The target, a DUF4296 domain-containing protein from Cytophagales: MKKTIFFFVFVIGVISCGDDKAPPYLLSEDEMVGVMVDIHMAEGMASSLPVSYDSSKKLYPLFESRVFEKHQVTDTTYTKSLEFYLRDTEKMKELYGRVIDSLNVKEKIGQEED

The starting binder, a nanobody (VHH): QVQLVESGGGLVQAGGSLRLSCAASGFTTSDVIMAWYRQAPGKQRELVAAIDTDGKTVYADFVKGRFTISRGNAKNTVYLQMNSLSVEDTAVYYCATFEFGPDMTVSQYWGQGTQVTVSS

Here is the predicted structure of the unmutated complex.
């Protein structure tokens, strides 16, 4: 049932129906999933280092920059794209499901190669 | 094969200075994140400074402007200039690198460390 989505739209107070054209900066769904997968990888790698927690937090922004460079995107483009997709809760759940699936595949491949 | 060799450690009086060097082989230091870490006895290894491929730097809060990380591209070497040293800076200092693969897996490499001892 879509009643929950209707309730959230009413709370925002902006009529978003019909006229939200994809802005020219918007990452496609496939690109968005690819960046999100790699962001989670970078977060996991930073947190798994054999160092203090504060040290991992200080390093993470550098790891994040490597993700953006690989995908040829800016921090701003990623952030704006994420904000765009977050407006549609059902779409965002779908994208995140694809992220989880991709992370599970990467984990299994890494375990077998070891 | 990747190798990191630290040098420049030693004994120094409080208020003094040291310059640590990390000579790298098997990769180009400007292509990866390079970092200095330290570990005092009984403590966790902690970040001192890091430098990204574009020259952007990060420092731990305890550095308080006393240390500077830099890259010497001609020698494929990363430096840590340490000024205004205090007894609390006594530790083994490690050079580290983080190399990202095409699938964003991270290979980490660590040097053997160089001892820095600050006497009061």
């Amino acid at each position: 049932m879509k009643k929950t989505i209707f309730f959230f739209v009413f709370v925002i107070g902006v009529i978003s129906c019909g006229d939200d054209k994809a802005p020219p900066y918007l990452l496609s769904e496939d690109e968005m999933v690819g960046v999100m997968v790699d962001i989670h990888m970078a977060e996991g790698m930073a947190s798994s280092l054999p160092v203090s927690y504060d040290s991992s937090k200080k390093l993470y922004p550098l790891f994040e920059s490597r993700v953006f460079e690989k995908h040829q995107v800016t921090d701003t483009t990623y952030t704006k794209s994420l904000e765009f997709y977050l407006r549609d809760t059902e779409k965002m759940k779908e994208l995140y499901g694809r992220v989880i699936d991709s992370l599970n595949v990467k984990e299994k491949i890494g375990q077998e190669e070891d | 094969q990747v190798q990191l060799v630290e040098s420049g450690g030693g004994l120094v009086q409080a208020g003094g200075s040291l310059r640590l060097s990390c000579a790298a082989s098997g990769f180009t230091t400007s292509d990866v994140i390079m970092a200095w870490y330290r570990q005092a006895p009984g403590k966790q290894r902690e970040l001192v400074a890091a430098i990204d491929t574009d020259g952007k730097t990060v420092y731990a809060d305890f550095v308080k402007g006393r240390f500077t990380i830099s890259r010497g591209n001609a020698k494929n070497t990363v430096y840590l200039q340490m000024n205004s040293l205090s007894v609390e800076d006594t530790a083994v200092y490690y050079c580290a690198t983080f190399e990202f693969g095409p699938d964003m897996t991270v290979s980490q490499y660590w040097g053997q460390g160089t001892q820095v001892t600050v006497s009061s």

The site combined a target loop, L49 to S52, with a helical surface where hydrophobic M45, L59, L62 and F63 lay among charged K58, R66, E69 and K70. The nanobody's framework met the loop, while its three variable loops, CDR1 to CDR3, lay mainly against the helices. Numbering is sequential along each chain and follows no antibody scheme.

All structures and binding outcomes here were predicted by computation, and none was measured. Each mutant was made from the baseline, the best design so far, and compared with it. Substitutions were carried forward only when the mutant ranked higher.

V106I enlarged a CDR3 valine that rested on target M45. The mutant ranked about level with the baseline, so valine stayed. Isoleucine kept M45 and also reached target F63, suggesting room for the extra methyl group but little benefit from it alone.

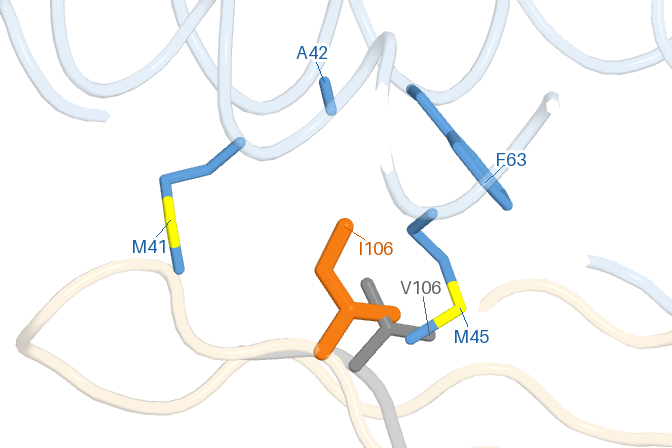
V106I, with the old side chain gray, the new one orange, and target M41, A42, M45 and F63 blue. The close-ups each come from a single predicted structure, whose polar contacts are dashed; the discussion ignores those that don't recur across predictions.

Y59R replaced a CDR2 tyrosine that only grazed target K58. The ranking was essentially unchanged. Arginine made the same marginal contact, so this side chain probably contributed little in either form.

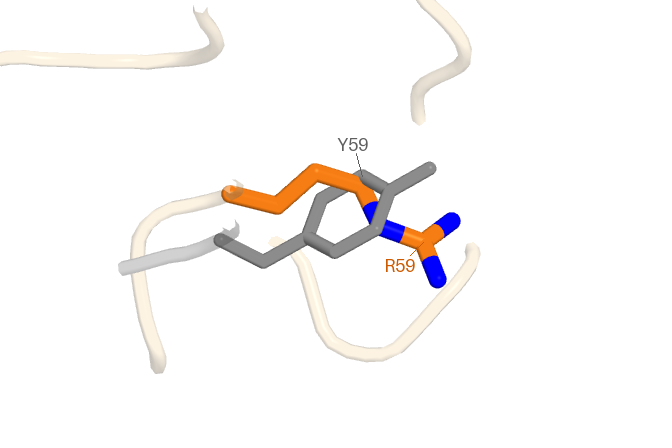
Y59R, with no target residue near enough to draw.

A50F, F98Y and Q108Y came together. In CDR2, A50 brushed target L59 and L62; in CDR3, F98 lay against target L49, L59 and F63, and Q108 skimmed target L49 and P50. This mutant ranked lower. It had no reliable pose from which to read contacts. Crowding by the added rings, or a hydroxyl on a hydrophobic patch, could have been responsible.

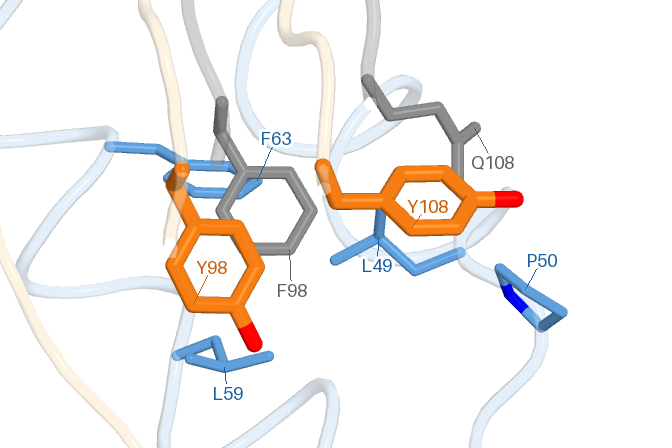
F98Y and Q108Y with target L49, P50, L59 and F63.

T53R changed a CDR2 threonine hydrogen-bonded to target R66, and Q108A shortened the glutamine beside target L49 and P50. The pair ranked higher and became the baseline. Binder R53 formed a salt bridge with target E69, despite lying near the like charge of R66, while A108 only brushed target L49. Elsewhere, binder L47 gained target K58, binder V106 gained target F63, and binder K56 replaced D52 against target L62. The bridge plausibly helped, though neither substitution was tested alone.

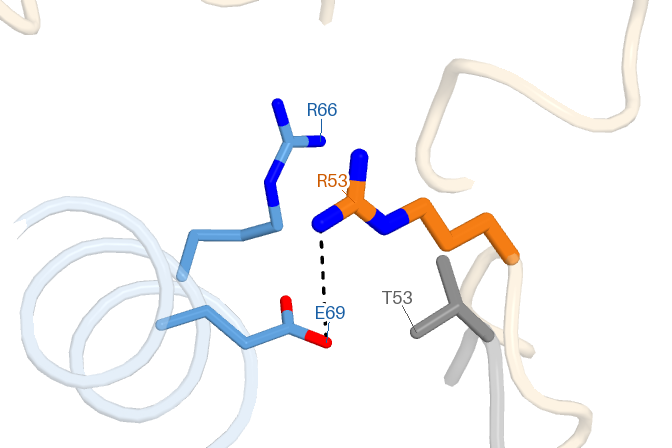
T53R with target R66 and E69.

I33V trimmed a CDR1 isoleucine seated on target L62 and F63, and K56D reversed the charge of the CDR2 lysine touching target L62. Together they ranked far lower, and the binder could not be placed with confidence. Both side chains were shorter, so reduced coverage of L62 was one possible cause, and the charge reversal another.

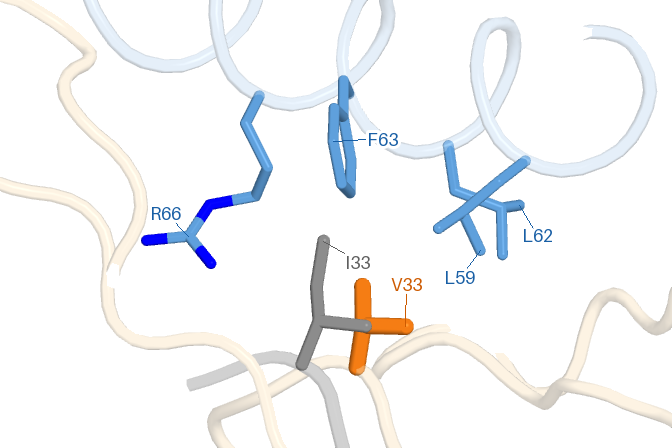
I33V beside target L59, L62, F63 and R66.

R53I exchanged the arginine that bridged to target E69 near R66. It ranked lower. Isoleucine leaned on target R66 but could form no salt bridge. Binder V58 gained contact with target K58, and binder D54 no longer sat near the like charge of target E69, but these changes apparently did not repay the lost bridge.

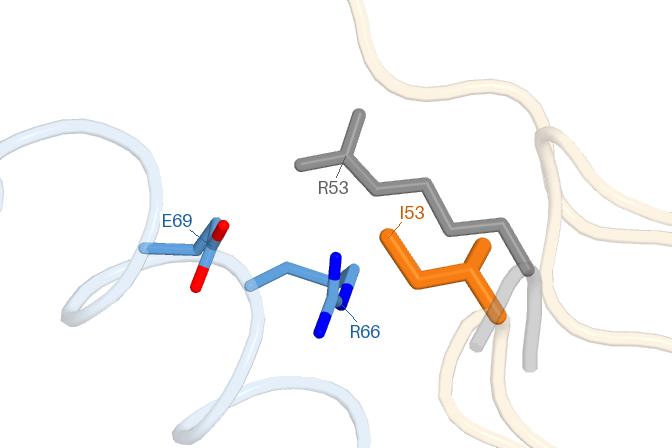
R53I with target R66 and E69.

M104D put an acid in place of a CDR3 methionine nestled among target D38, R66, V67 and K70. The mutant ranked far lower and yielded no dependable pose. Nearby positive charges do not guarantee that an acid fits: aspartate lacks methionine's long nonpolar reach, and target D38 may have repelled it.

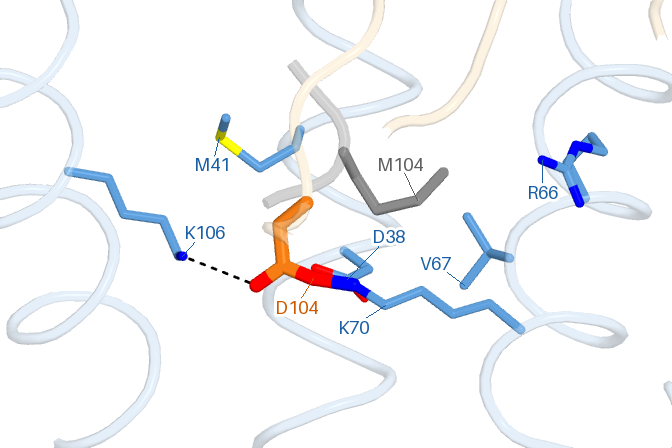
M104D with target D38, M41, R66, V67, K70 and K106.

F100Q, T105I and A108L all fell in CDR3. F100 had rested on target F63 and R66, T105 had grazed target M41 and M45, and A108 had skimmed target L49. The combination ranked far lower. Q100 kept the same partners, I105 met target M41 and L108 met target P50, while framework R45 lost its packing against target V51. Glutamine may have been a poor stand-in for an aromatic ring, but its effect was not isolated.

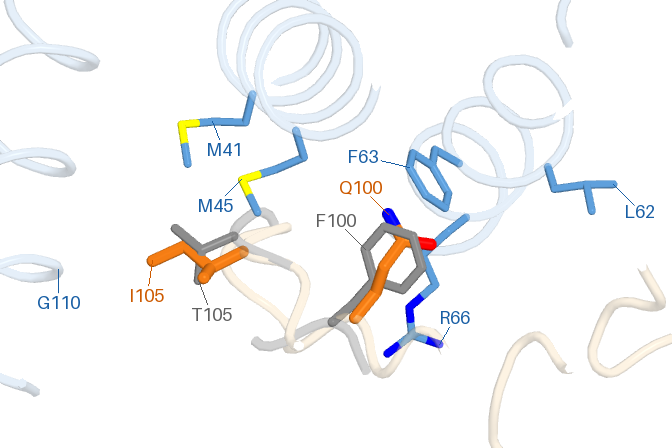
F100Q and T105I with target M41, M45, L62, F63, R66 and G110.

I33P altered the CDR1 isoleucine on target L62 and F63. On its own it ranked far lower, with no trustworthy pose. Proline reaches less far and restricts the backbone, so it may have disturbed both the hydrophobic contact and the local fold.

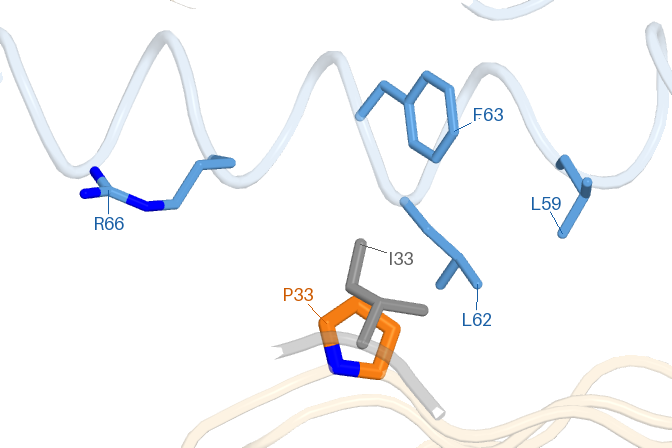
I33P beside target L59, L62, F63 and R66.

V58K introduced lysine where a CDR2 valine touched target L62. The result ranked far lower. The lysine contacted target P61 and L62, but binder K56 lost its hold on L62. A positive charge was probably ill suited to this nonpolar spot near target K58.

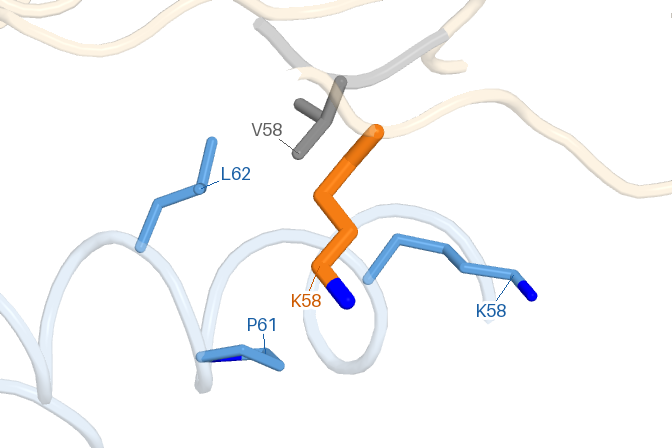
V58K with target K58, P61 and L62.

F98I, F100R and D103E were combined in CDR3. F98 had covered target L49, L59 and F63, F100 had covered target F63 and R66, and D103 had lightly touched target D38, K70 and K106. This mutant ranked far lower, and its placement was uncertain. Removing both rings from F63 while adding positive charge near R66 offered a likely, though unseparated, explanation.

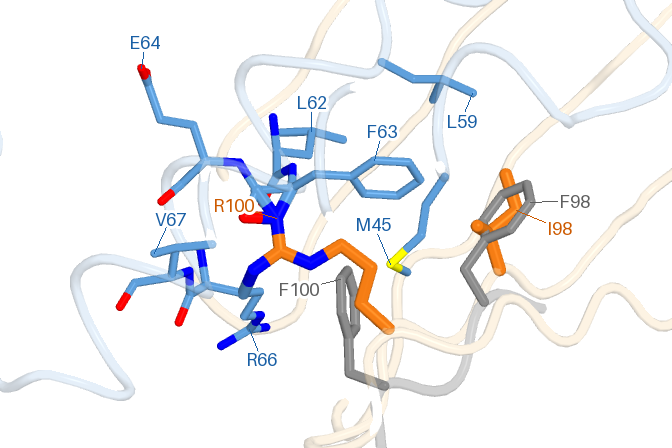
F100R and F98I with target residues including L59, L62, F63 and R66.

G101R gave a side chain to a CDR3 glycine that had no consistent target contact. It ranked higher and was carried forward. The arginine found no steady partner either, but binder L47 gained target L59, binder R53 settled against target R66, and binder D54 formed a salt bridge with R66. The effect was presumably indirect, perhaps through a less flexible loop.

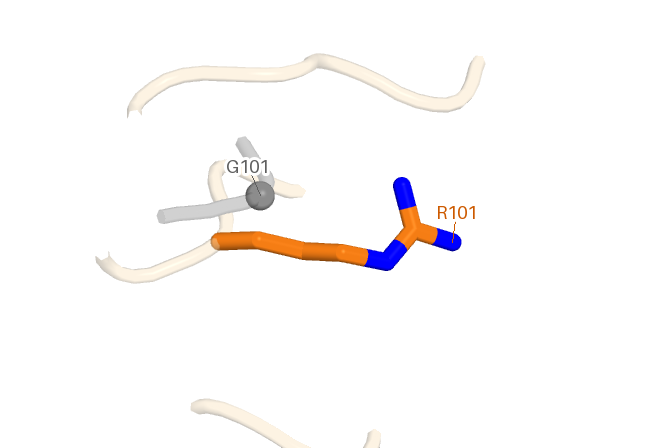
G101R, with no target residue within drawing range.

T105P replaced a CDR3 threonine that now lay on target M41. The mutant ranked far lower. Proline merely brushed target K70, framework Q44 and R45 lost their packing on the target loop, and binder D31 lost a salt bridge to target R66. Binder D61 also approached the like charge of target D54. In this background, proline seemed to shift the whole pose.

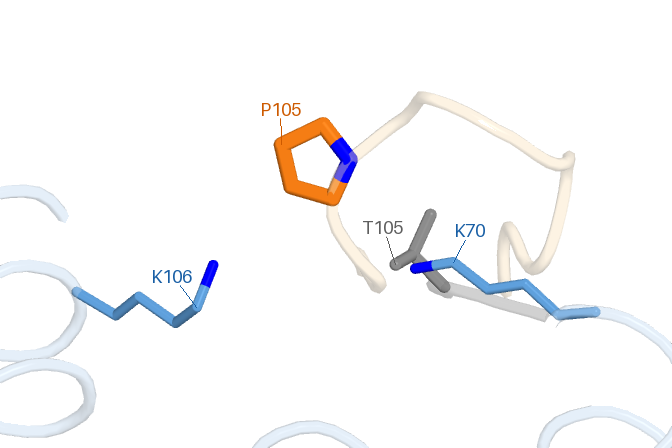
T105P with target K70 and K106, the old binder laid onto the new pose.

T28K changed a CDR1 threonine with no lasting target contact. It ranked far below the baseline. Lysine also lacked a partner, and although binder D52 gained target L62, binder D31 and D54 both lost their bridges to target R66. Those losses may have mattered, but the contacts did not explain how the substitution caused them.

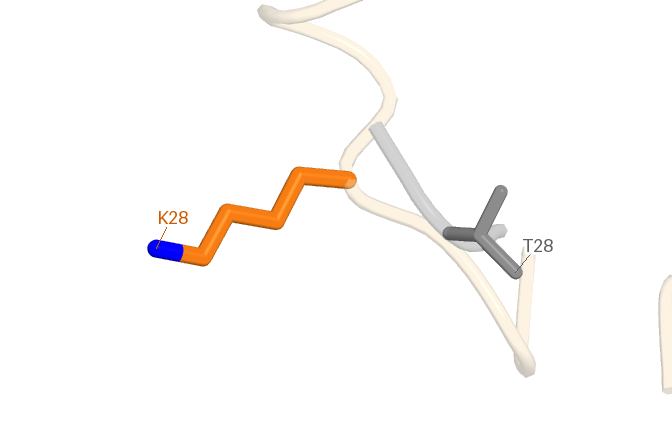
T28K, with the old binder laid onto the new pose and no target residue near enough to draw.

T28K, T105P and V106I were then combined. T28 had no regular partner, T105 touched target M41, and V106 touched target M45 and F63. The trio ranked far lower and gave no credible pose, consistent with the separate results for T28K and T105P.

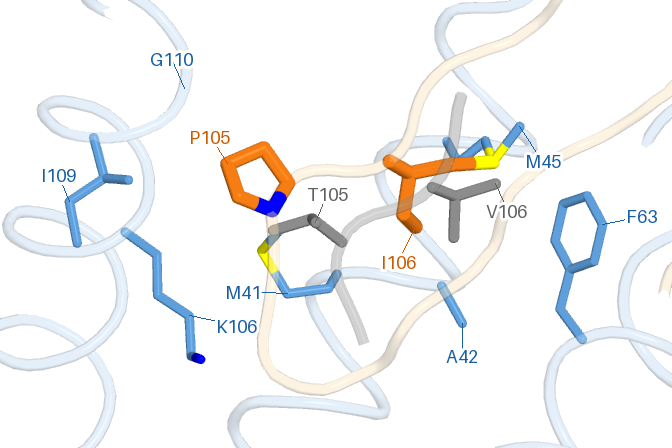
V106I and T105P with target M41, A42, M45, F63, K106, I109 and G110.

R53D and V58W altered CDR2, where R53 now lay against target R66 and V58 against target L62. The pair ranked far lower. D53 formed a salt bridge with R66, and W58 covered target K58 and L62. However, binder L47 and D61 lost their packing and salt bridge, respectively, with target K58, and binder K56 left L62. The bulky tryptophan may have displaced more than the new bridge supplied.

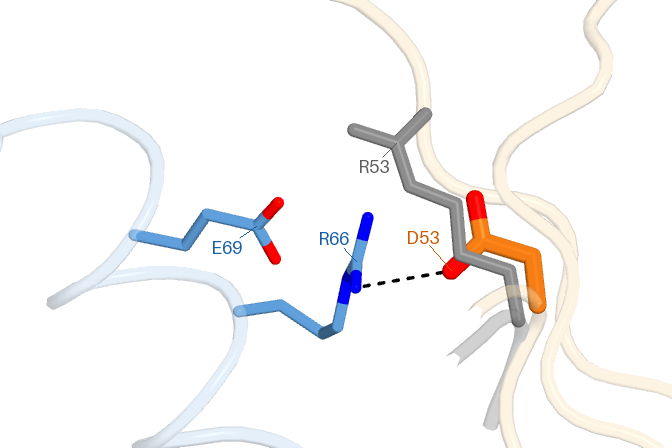
R53D with target R66 and E69.

V32I, T105P and V106I formed another combination. V32 in CDR1 had no regular partner, T105 touched target M41, and V106 touched target M45 and F63. This mutant ranked higher, and all three entered the baseline. I32 still made no steady contact, but P105 lay on target K106 and G110, and I106 on target A42, M45 and F63. Binder I33 and D52 gained target R66, while binder M104 left target D38 and R66, and binder P102 lost its backbone hydrogen bond to target K70. CDR3 appeared to have reseated. Since T105P alone had ranked far lower and V106I had been neutral on an earlier baseline, the gain probably depended on context, although V32I was never tested alone.

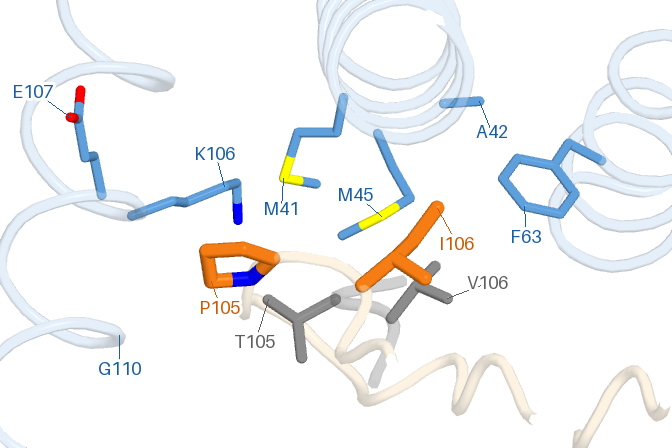
V106I and T105P with target M41, A42, M45, F63, K106, E107 and G110.

I33P and F100L changed the isoleucine on target L62, F63 and R66 and the phenylalanine on target F63 and R66. They ranked far lower, leaving the pose unresolved. I33P had done likewise alone, so little could be inferred about the leucine.

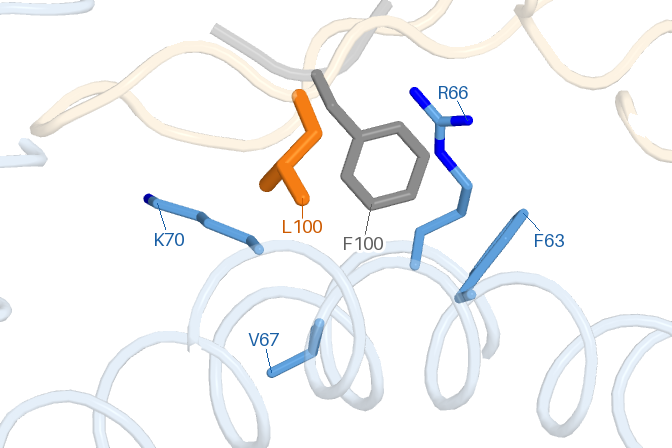
F100L with target F63, R66, V67 and K70.

D31G removed a CDR1 aspartate bridged to target R66, and F98E replaced the ring on target L49, L59 and F63. The mutant ranked far lower. G31 had no stable contact, E98 lay against target M45 and F63, and framework R45 and L47 lost some packing, although binder R53 regained its bridge to target E69. Losing the R66 bridge and placing a charge on a hydrophobic surface were both plausible costs.

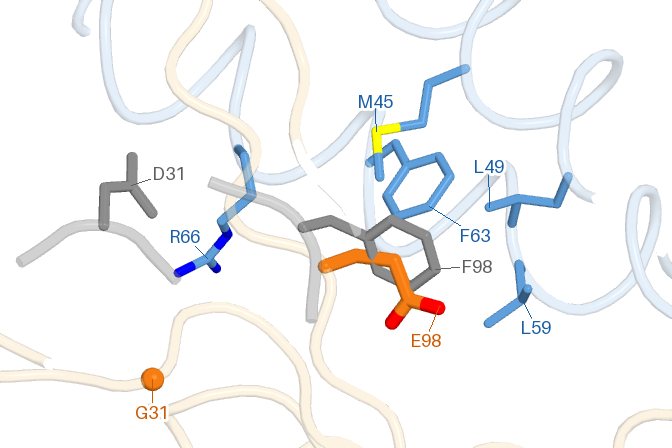
F98E and D31G with target M45, L49, L59, F63 and R66.

The best design overall carried V32I, T53R, G101R, T105P, V106I and Q108A. It ranked far higher than the start, and its interface was predicted with confidence.

Its sequence: QVQLVESGGGLVQAGGSLRLSCAASGFTTSDIIMAWYRQAPGKQRELVAAIDRDGKTVYADFVKGRFTISRGNAKNTVYLQMNSLSVEDTAVYYCATFEFRPDMPISAYWGQGTQVTVSS

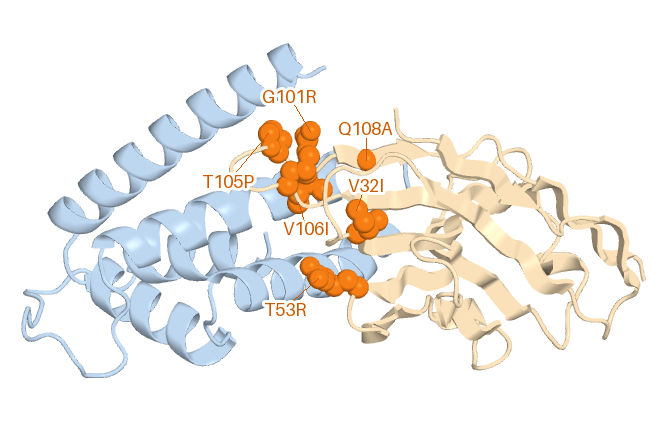
The final complex, with the target pale blue, the binder pale orange and side chains that differ from the start as orange spheres.

For this target, the predictions favored a hydrophobic center: binder I33 on target L62 and F63, aromatic binder F98 and F100 around target F63, and an aliphatic side chain at binder 106 on target M45. Binder M104 finished on target I109 and E113, with neighboring P105 favored only alongside I32 and I106. In the framework, which was never varied, Y37, Q44, R45 and W110 held target V51 and S52, and L47 covered target S55, K58 and L59.

Around that center, the favored design paired binder acids with target bases: D31, D52 and D54 with R66, D61 with K58, and D103 with K106. Arginine was preferred to isoleucine at binder 53, though its bridge to target E69 did not persist, and to glycine at 101. The predictions argued against proline at binder 33, aspartate at 104, lysine at 28 or 58, and combinations that removed the rings at 98 or 100.